# Side-chain swaps in a minibinder against a hydroxymyristoyl-ACP dehydratase

The target was hydroxymyristoyl-ACP dehydratase from Niabella soli, an enzyme of bacterial fatty acid synthesis; the sequence used may be one domain of it. The site comprised short helical stretches, a strand and neighboring loops, with both nonpolar and charged residues. All structures and binding outcomes here were computed, and none was measured in an assay.

Target sequence: MLPYLPQRAPFVMVQTLEQCDATSATTQFLVPEGNILVAEGLFTEPGLVENIAQTAAAHMGYICRQENKPVPVGFIGAVQQLKIARLPKAGELLTTTITVKNQIFNATIVEGTISIQEAVIASCEMRIFTAG

Starting binder, 77 residues: MKVIVYGRKIEGNVYPQIFIKEDDDGKYSVSVVESEDVKDLDEAREKILEILREKGVDVEKLEVLKRTEDALLLRIR

Backbone model:
């Protein structure tokens, strides 16, 4: 986990990288009660967005490490088509998958989905920029 | 309507992330704003309030859900 993420506690929104290949990655995150983006016992909308973004960062980190390249810092540039069926409670386990849809210059477009017990609770398209 | 604002801290800099949920009929609209000129969450908050006022949001109805050194979460009541 740590080698693939530029963020450190308390701003970590993924815990484990479960699967990763050239175009996709899947992570898991057990939502802690004291997480910085938990309010009133619920993991809030920016938490879901960060969870997807950090899954994409973990994907990039894994790929860069496999290619023996430095891992760039990534930024969220745009979030589109955000759909949220419900907010997770603290204590729920999120399983998040991103798929790379396009990569142009320093921008990567991913689709991300978050599931709890195999039910999709949120999804979006995200544009991520990297700084060299 | 929920407006969620937080500052993402990267290498000592604060990058505001604005999540404006305009929930008409269950649809979400999200805007992300980066500002390289702000030095802390308080400056980020003031810039974000300016943006929200320009969008017609009644900032007098915002309440603080959570404030830490690295994040500010707001909600419209």
């Amino acid at each position: 986990m740590l080698p693939y993420l530029p963020q450190r506690a308390p701003f970590v929104m993924v815990q484990t990288l479960e699967q990763c290949d050239a175009t996709s990655a899947t992570t898991q995150f057990l939502v802690p009660e004291g997480n910085i983006l938990v309010a009133e016992g619920l993991f809030t909308e920016p938490g879901l967005v960060e969870n997807i973004a950090q899954t994409a960062a973990a994907h990039m980190g894994y790929i860069c490490r496999q290619e023996n390249k430095p891992v760039p810092v990534g930024f969220i540039g745009a979030v589109q088509q955000l759909k949220i069926a419900r907010l997770p409670k603290a204590g729920e386990l999120l399983t998040t998958t991103i798929t790379v849809k396009n990569q142009i210059f320093n921008a990567t477009i991913v689709e991300g989905t978050i599931s709890i017990q195999e039910a999709v609770i949120a999804s979006c398209e995200m544009r991520i920029f990297t700084a060299g | 309507m929920k407006v969620i604002v937080y500052g993402r801290k990267i290498e000592g800099n604060v990058y505001p992330q604005i999540f404006i949920k305009e929930d008409d009929d269950g649809k979400y609209s999200v805007s992300v704003v980066e500002s390289e000129d702000v030095k802390d969450l308080d400056e980020a908050r003031e810039k974000i309030l300016e943006i929200l006022r320009e969008k017609g949001v009644d900032v007098e109805k915002l309440e603080v859900l959570k404030r830490t050194e690295d994040a500010l979460l707001l909600r419209i009541r």

The binder began with its β-sheet facing the target. In each round, a script made one or more swaps in the parent, the best design so far, and the variant was compared with that parent.

## The target's Ile36 loop, Phe11 and Pro46, and the binder's helix

Round 1, Lys66Arg, left predicted affinity about the same, and the parent was kept. On binder strand 4, the lysine had hydrogen-bonded to the backbone of target Asn35 and Val38 and rested against Ile36. Arginine exchanged Asn35 for Gly34 and kept the rest, suggesting that either long, basic side chain could serve this loop.

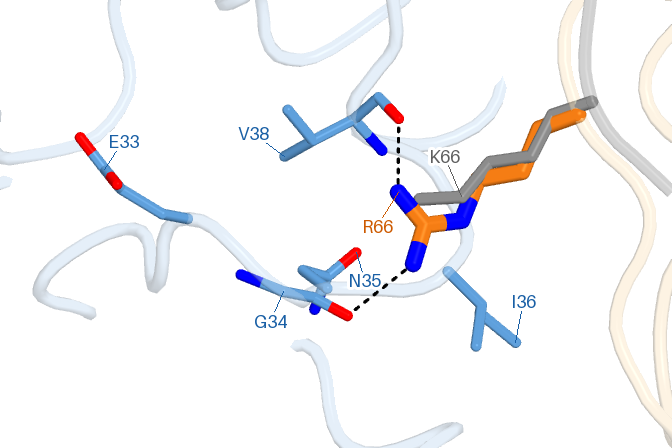
Lys66Arg beside target Gly34, Asn35, Ile36 and Val38, with the old side chain gray, the new one orange and target residues blue. Here and below, any dashes link polar atoms that lie close in one sampled model; only those that persist from model to model count as bonds in the text.

In round 2, Arg8Gln was computed to be neutral and was not retained. Both side chains lay against target Phe11 from binder strand 1, so that contact apparently needed no positive charge.

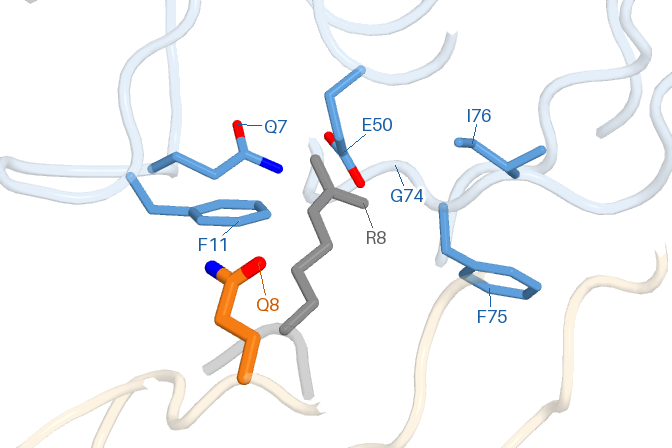
Arg8Gln near target Gln7, Phe11 and Glu50.

Round 3 combined Ile4Met + Phe19Gln, scored about level with the parent and was set aside. Methionine lost the isoleucine's contacts with target Glu45 and Pro46, while neither residue at binder position 19 engaged the target steadily. Binder Glu22 also came near the like-charged target Glu45. These apparent drawbacks had little net effect.

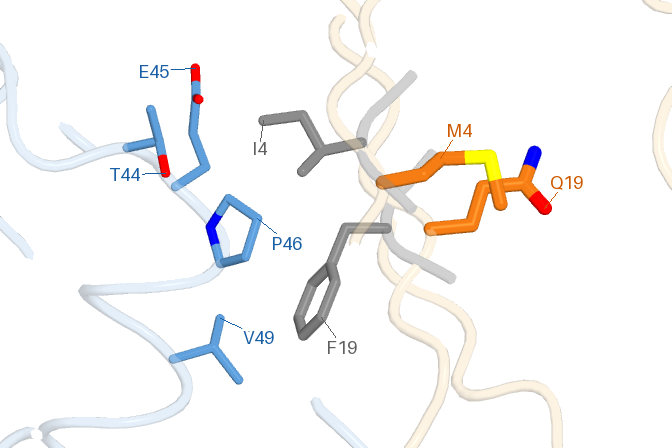
Ile4Met + Phe19Gln near target Thr44, Glu45, Pro46 and Val49.

With Lys47Leu + Leu49Ile in round 4, predicted affinity was higher, and the variant became the parent. Both positions lay in the binder's helix, without lasting target contact before or after. The pose shifted and binder Tyr6 left target Phe11. The contacts did not explain the gain, which may have arisen within the binder's fold.

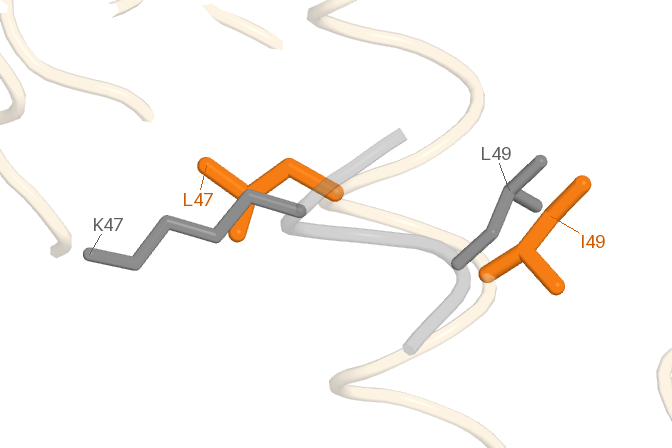
Lys47Leu + Leu49Ile, with no target residue close enough to be drawn.

## The binder's sheet and the target's Leu82–Ile84 patch

Round 5, Tyr28Asn + Glu34Ile, gave a poorer predicted binder and was discarded. On binder strand 3, Tyr28 had covered target Glu45, Leu82 and Ile84, whereas asparagine only grazed Gln81. Binder position 34 had no steady partner in either form. The pose moved, and binder Leu73 lost target Thr44. A small polar residue was plausibly a weak substitute for a ring over two aliphatic side chains.

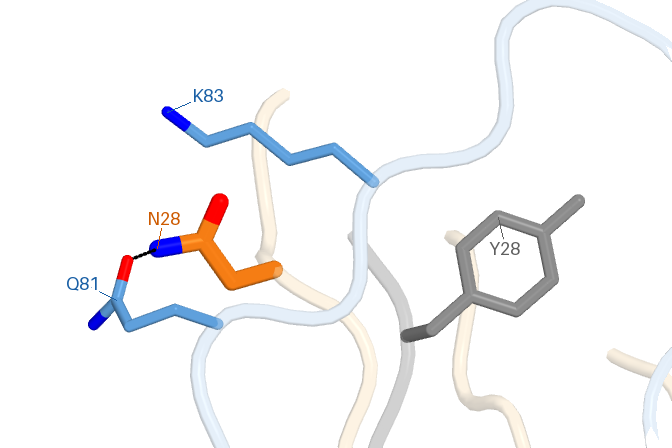
Tyr28Asn near target Gln81 and Lys83, with the old binder laid onto the new pose.

Tyr28Ala + Lys66Ala, in round 6, was computed to be highly unfavorable and was dropped. The variant could not be placed reliably on the target. Alanines could supply neither the tyrosine's broad surface nor the lysine's hydrogen bonds to the target's Asn35 and Val38 backbone, but the two costs could not be separated.

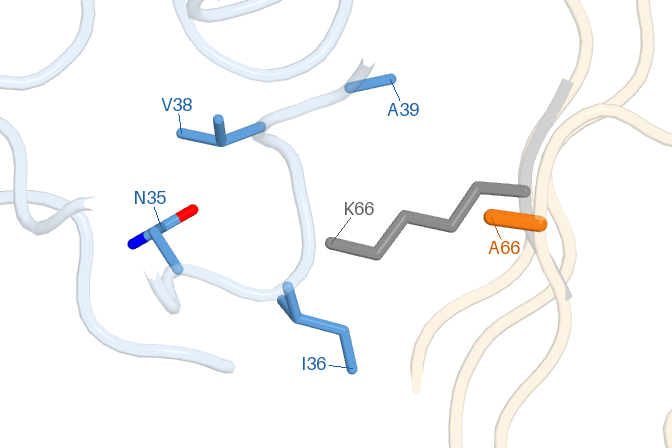
Lys66Ala near target Asn35, Ile36, Val38 and Ala39, with the variant laid onto the earlier design's pose.

For Val5Glu + Tyr15Asp in round 7, predicted affinity was much lower, so the parent stood. Neither original residue, on binder strands 1 and 2, had consistently touched the target, and the variant's placement was uncertain. Lost contacts offered no explanation; replacing two hydrophobic strand residues with acids may have unsettled the sheet.

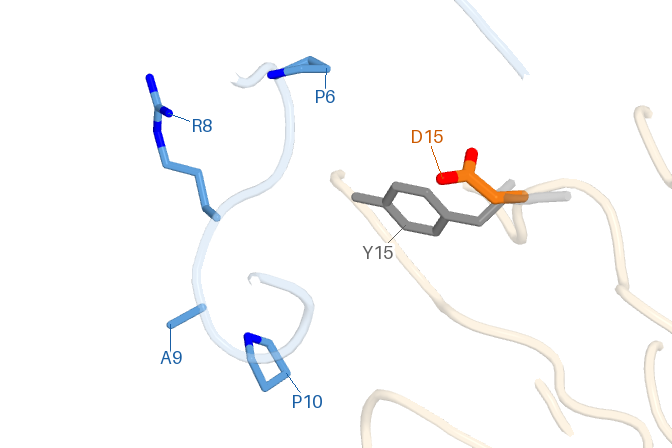
Tyr15Asp near target Pro6, Arg8, Ala9 and Pro10.

Round 8 paired Arg8Gln + Tyr28Pro, which was inferior by the score and was not kept. The parent's contacts from these positions, including those with target Phe11, Leu82 and Ile84, gave way to an ill-defined pose. Since Arg8Gln alone had been neutral in an earlier parent, proline was the likelier cause: it lacks both the aromatic ring and the backbone NH used in strand pairing.

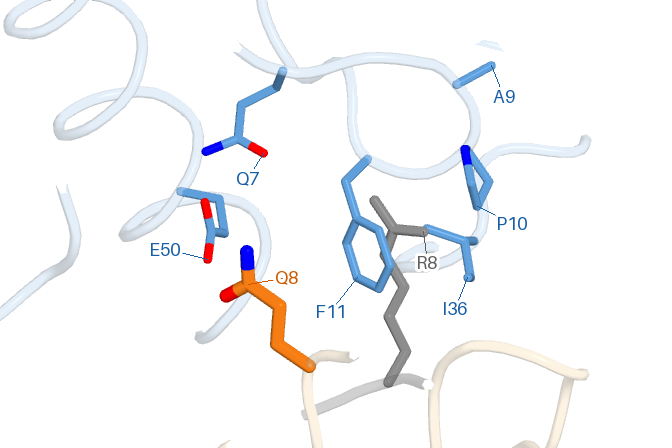
Arg8Gln near target Gln7, Pro10, Phe11 and Ile36.

In round 9, Tyr28Ile + Arg75Lys lowered predicted affinity, and the parent remained. Isoleucine still met target Leu82 and Ile84 but no longer Glu45. On binder strand 5, the shorter lysine only brushed target Glu40, with which arginine had formed a salt bridge. In the shifted pose, binder Lys21 paired with target Glu45 and binder Leu73 left target Thr44. Either swap could have accounted for the decline.

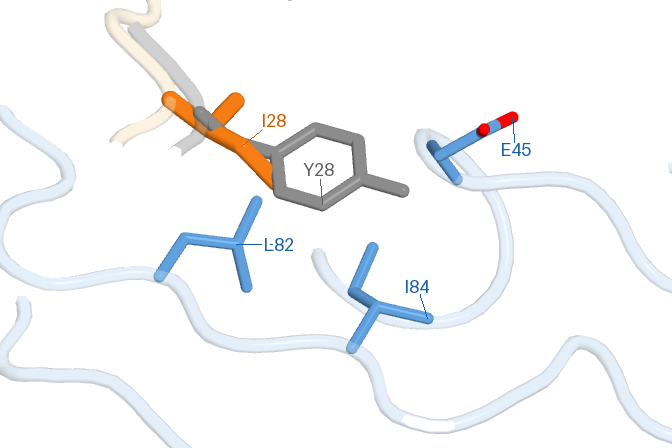
Tyr28Ile beside target Glu45, Leu82 and Ile84.

## Binder strand 2 and the target's Glu45–Glu50 helix

Round 10, Ile20Leu + Thr68Asp, produced a far better predicted binder, which became the parent. On binder strand 2, leucine gave up the isoleucine's contacts with target Glu45 and Pro46. On strand 4, aspartate settled against target Ile36, which threonine had scarcely reached. Binder Gly26 also gained a main-chain hydrogen bond with the backbone of target Ile84. Closer seating at these two regions may have driven the gain, though neither swap was tested alone.

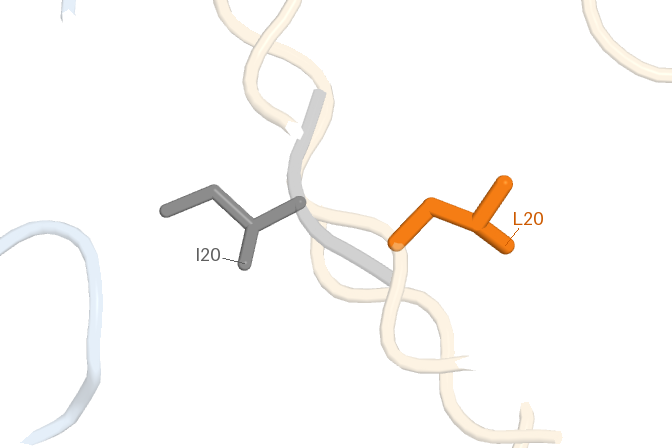
Ile20Leu, with the old binder laid onto the new pose and no target residue close enough to be drawn.

Pro16Val, in round 11, was computed to be strongly favorable and was carried forward. Neither residue at this strand 2 position held a target contact, but new hydrogen bonds joined binder Arg8 to target Gln7 and binder Gln17 to target Glu50. Valine suits β-strands and restores a backbone NH, so it probably regularized the strand and positioned nearby side chains.

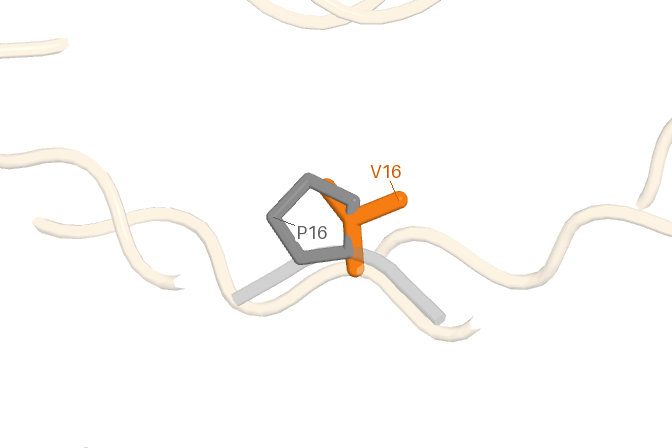
Pro16Val, with no target residue close enough to be drawn.

Round 12 introduced Gly7Arg + Phe19Ile, which was far inferior by the score and was dropped. Binder Phe19 by then spanned target Glu45, Pro46, Val49 and Leu82; the smaller isoleucine reached only the first two. Arginine touched target Phe11 where glycine had made no contact, but binder Tyr6 lost target Leu37 and Pro46, and binder Arg8 lost its bond to target Gln7. Crowding at position 7, underfilling at 19, or both may have been responsible.

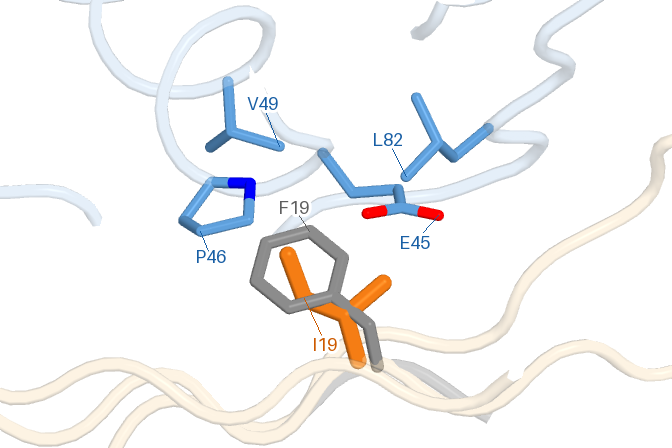
Phe19Ile beside target Glu45, Pro46, Val49 and Leu82.

## Around target Glu45, Ile76 and Leu37

In round 13, Lys2Arg made no appreciable difference to predicted affinity, and lysine stayed. From the binder's N-terminal loop, both residues formed a salt bridge with target Glu45, and arginine also lay against it. The shared charge appeared to matter more than the added surface.

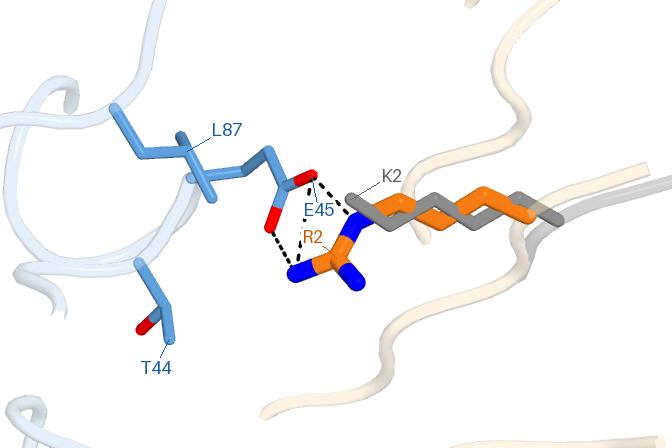
Lys2Arg near target Thr44, Glu45 and Leu87.

Ile4His + Arg8Ile made round 14 a much poorer predicted binder, and it was discarded. Histidine added target Glu45 to the existing Pro46 contact, while isoleucine kept target Phe11 and added Ile36 but could not hydrogen-bond to Gln7. As the pose shifted, binder Tyr6 gained target Phe11 and a hydrogen bond to Glu50, and binder Ile10 met target Pro10. However, binder Lys2 and Phe19 lost target Glu45, and binder Gln17 lost its bond to target Glu50. The new contacts apparently did not repay those losses.

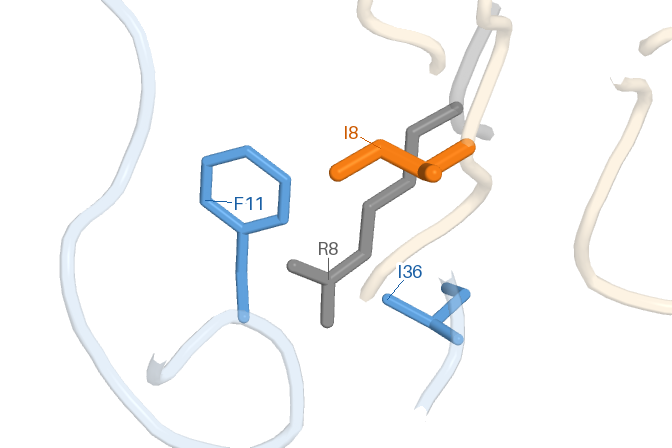
Arg8Ile beside target Phe11 and Ile36, with the old binder laid onto the new pose.

Round 15, Val32Ser, was computed to be unfavorable and was not retained. On binder strand 3, valine had rested on target Ile76; serine found no steady partner, and the bond from binder Gln17 to target Glu50 disappeared. A small hydroxyl side chain probably could not replace the nonpolar fit.

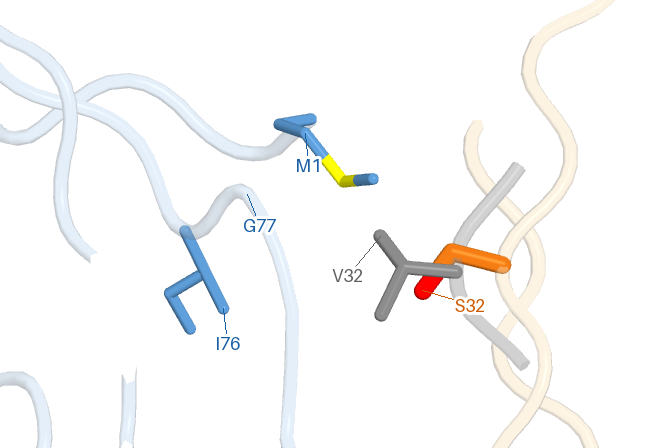
Val32Ser near target Met1, Ile76 and Gly77.

With Leu73Arg in round 16, predicted affinity fell sharply, and the parent was kept. This binder strand 5 residue exchanged a hydrophobic contact with target Leu37 for a hydrogen bond to the Ile36 backbone. Binder Tyr6, Leu65 and Lys66 lost their respective contacts with target Glu50, Ala39 and the Asn35 backbone. The long, charged side chain seemed to disturb a closely fitted region.

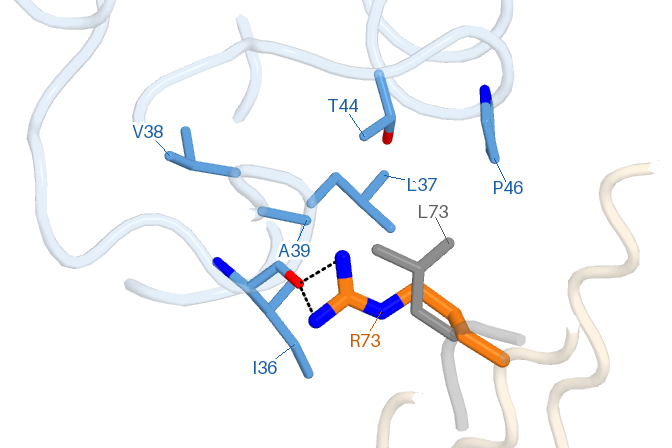
Leu73Arg near target Ile36, Leu37, Val38 and Ala39.

Round 17, Ile4Lys + Tyr6Val, was inferior by the score and was not adopted. Lysine left target Pro46 and formed a salt bridge with Glu45, while binder Lys2 lost its own. Valine kept target Pro46 but fell short of Leu37 and Glu50. The links from binder Gln17 to target Glu50 and binder Asp70 to target Arg8 also broke. The variant thus appeared merely to relocate one salt bridge while surrendering other contacts.

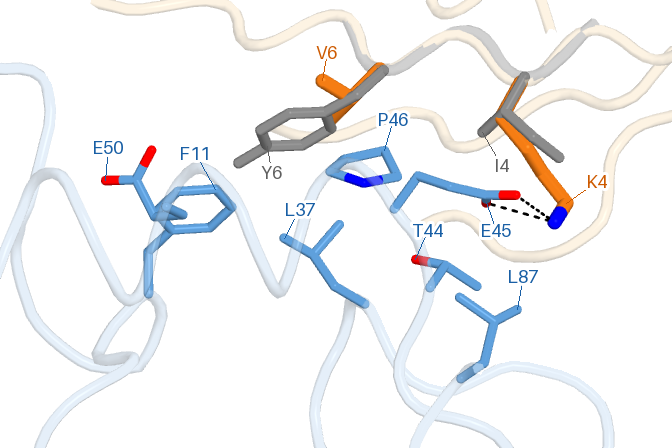
Ile4Lys + Tyr6Val near target Leu37, Glu45, Pro46 and Glu50.

## The interface as a whole

The best design was the round 11 variant, carrying Pro16Val + Ile20Leu + Lys47Leu + Leu49Ile + Thr68Asp. Its predicted affinity was far higher than that of the start, and its interface was modelled with confidence. Among the swapped residues, only Asp68 steadily contacted the target, lying against Ile36 and forming a salt bridge with target Arg8.

Final sequence: MKVIVYGRKIEGNVYVQIFLKEDDDGKYSVSVVESEDVKDLDEARELIIEILREKGVDVEKLEVLKRDEDALLLRIR

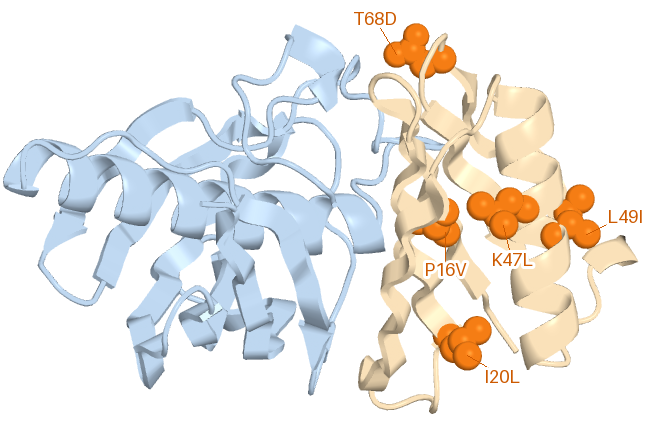
The final complex, with the target pale blue, the binder pale orange and side chains that differ from the start as orange spheres.

The predictions favored nonpolar cover for the target's hydrophobic residues: binder Val32 on target Ile76 and binder Leu73 on target Leu37. Less directly, since these were only swapped in pairs, they favored aromatic rings at binder positions 6, 19 and 28, over target Leu37, Pro46, Val49, Leu82 and Ile84.

Around those patches, the preferred model placed lysine or arginine at binder position 2 for target Glu45 and at 66 for the target's loop backbone, arginine at 75 for target Glu40, and aspartates at 68 and 70 for target Arg8. Binder Arg8 and Gln17 supplied hydrogen bonds to target Gln7 and Glu50, and a strand-forming valine was favored at binder position 16. The predictions argued against proline at binder position 16 and probably 28, polar or charged replacements at 32 and 73, and combinations that shrank the interface aromatics or put acids at 5 and 15.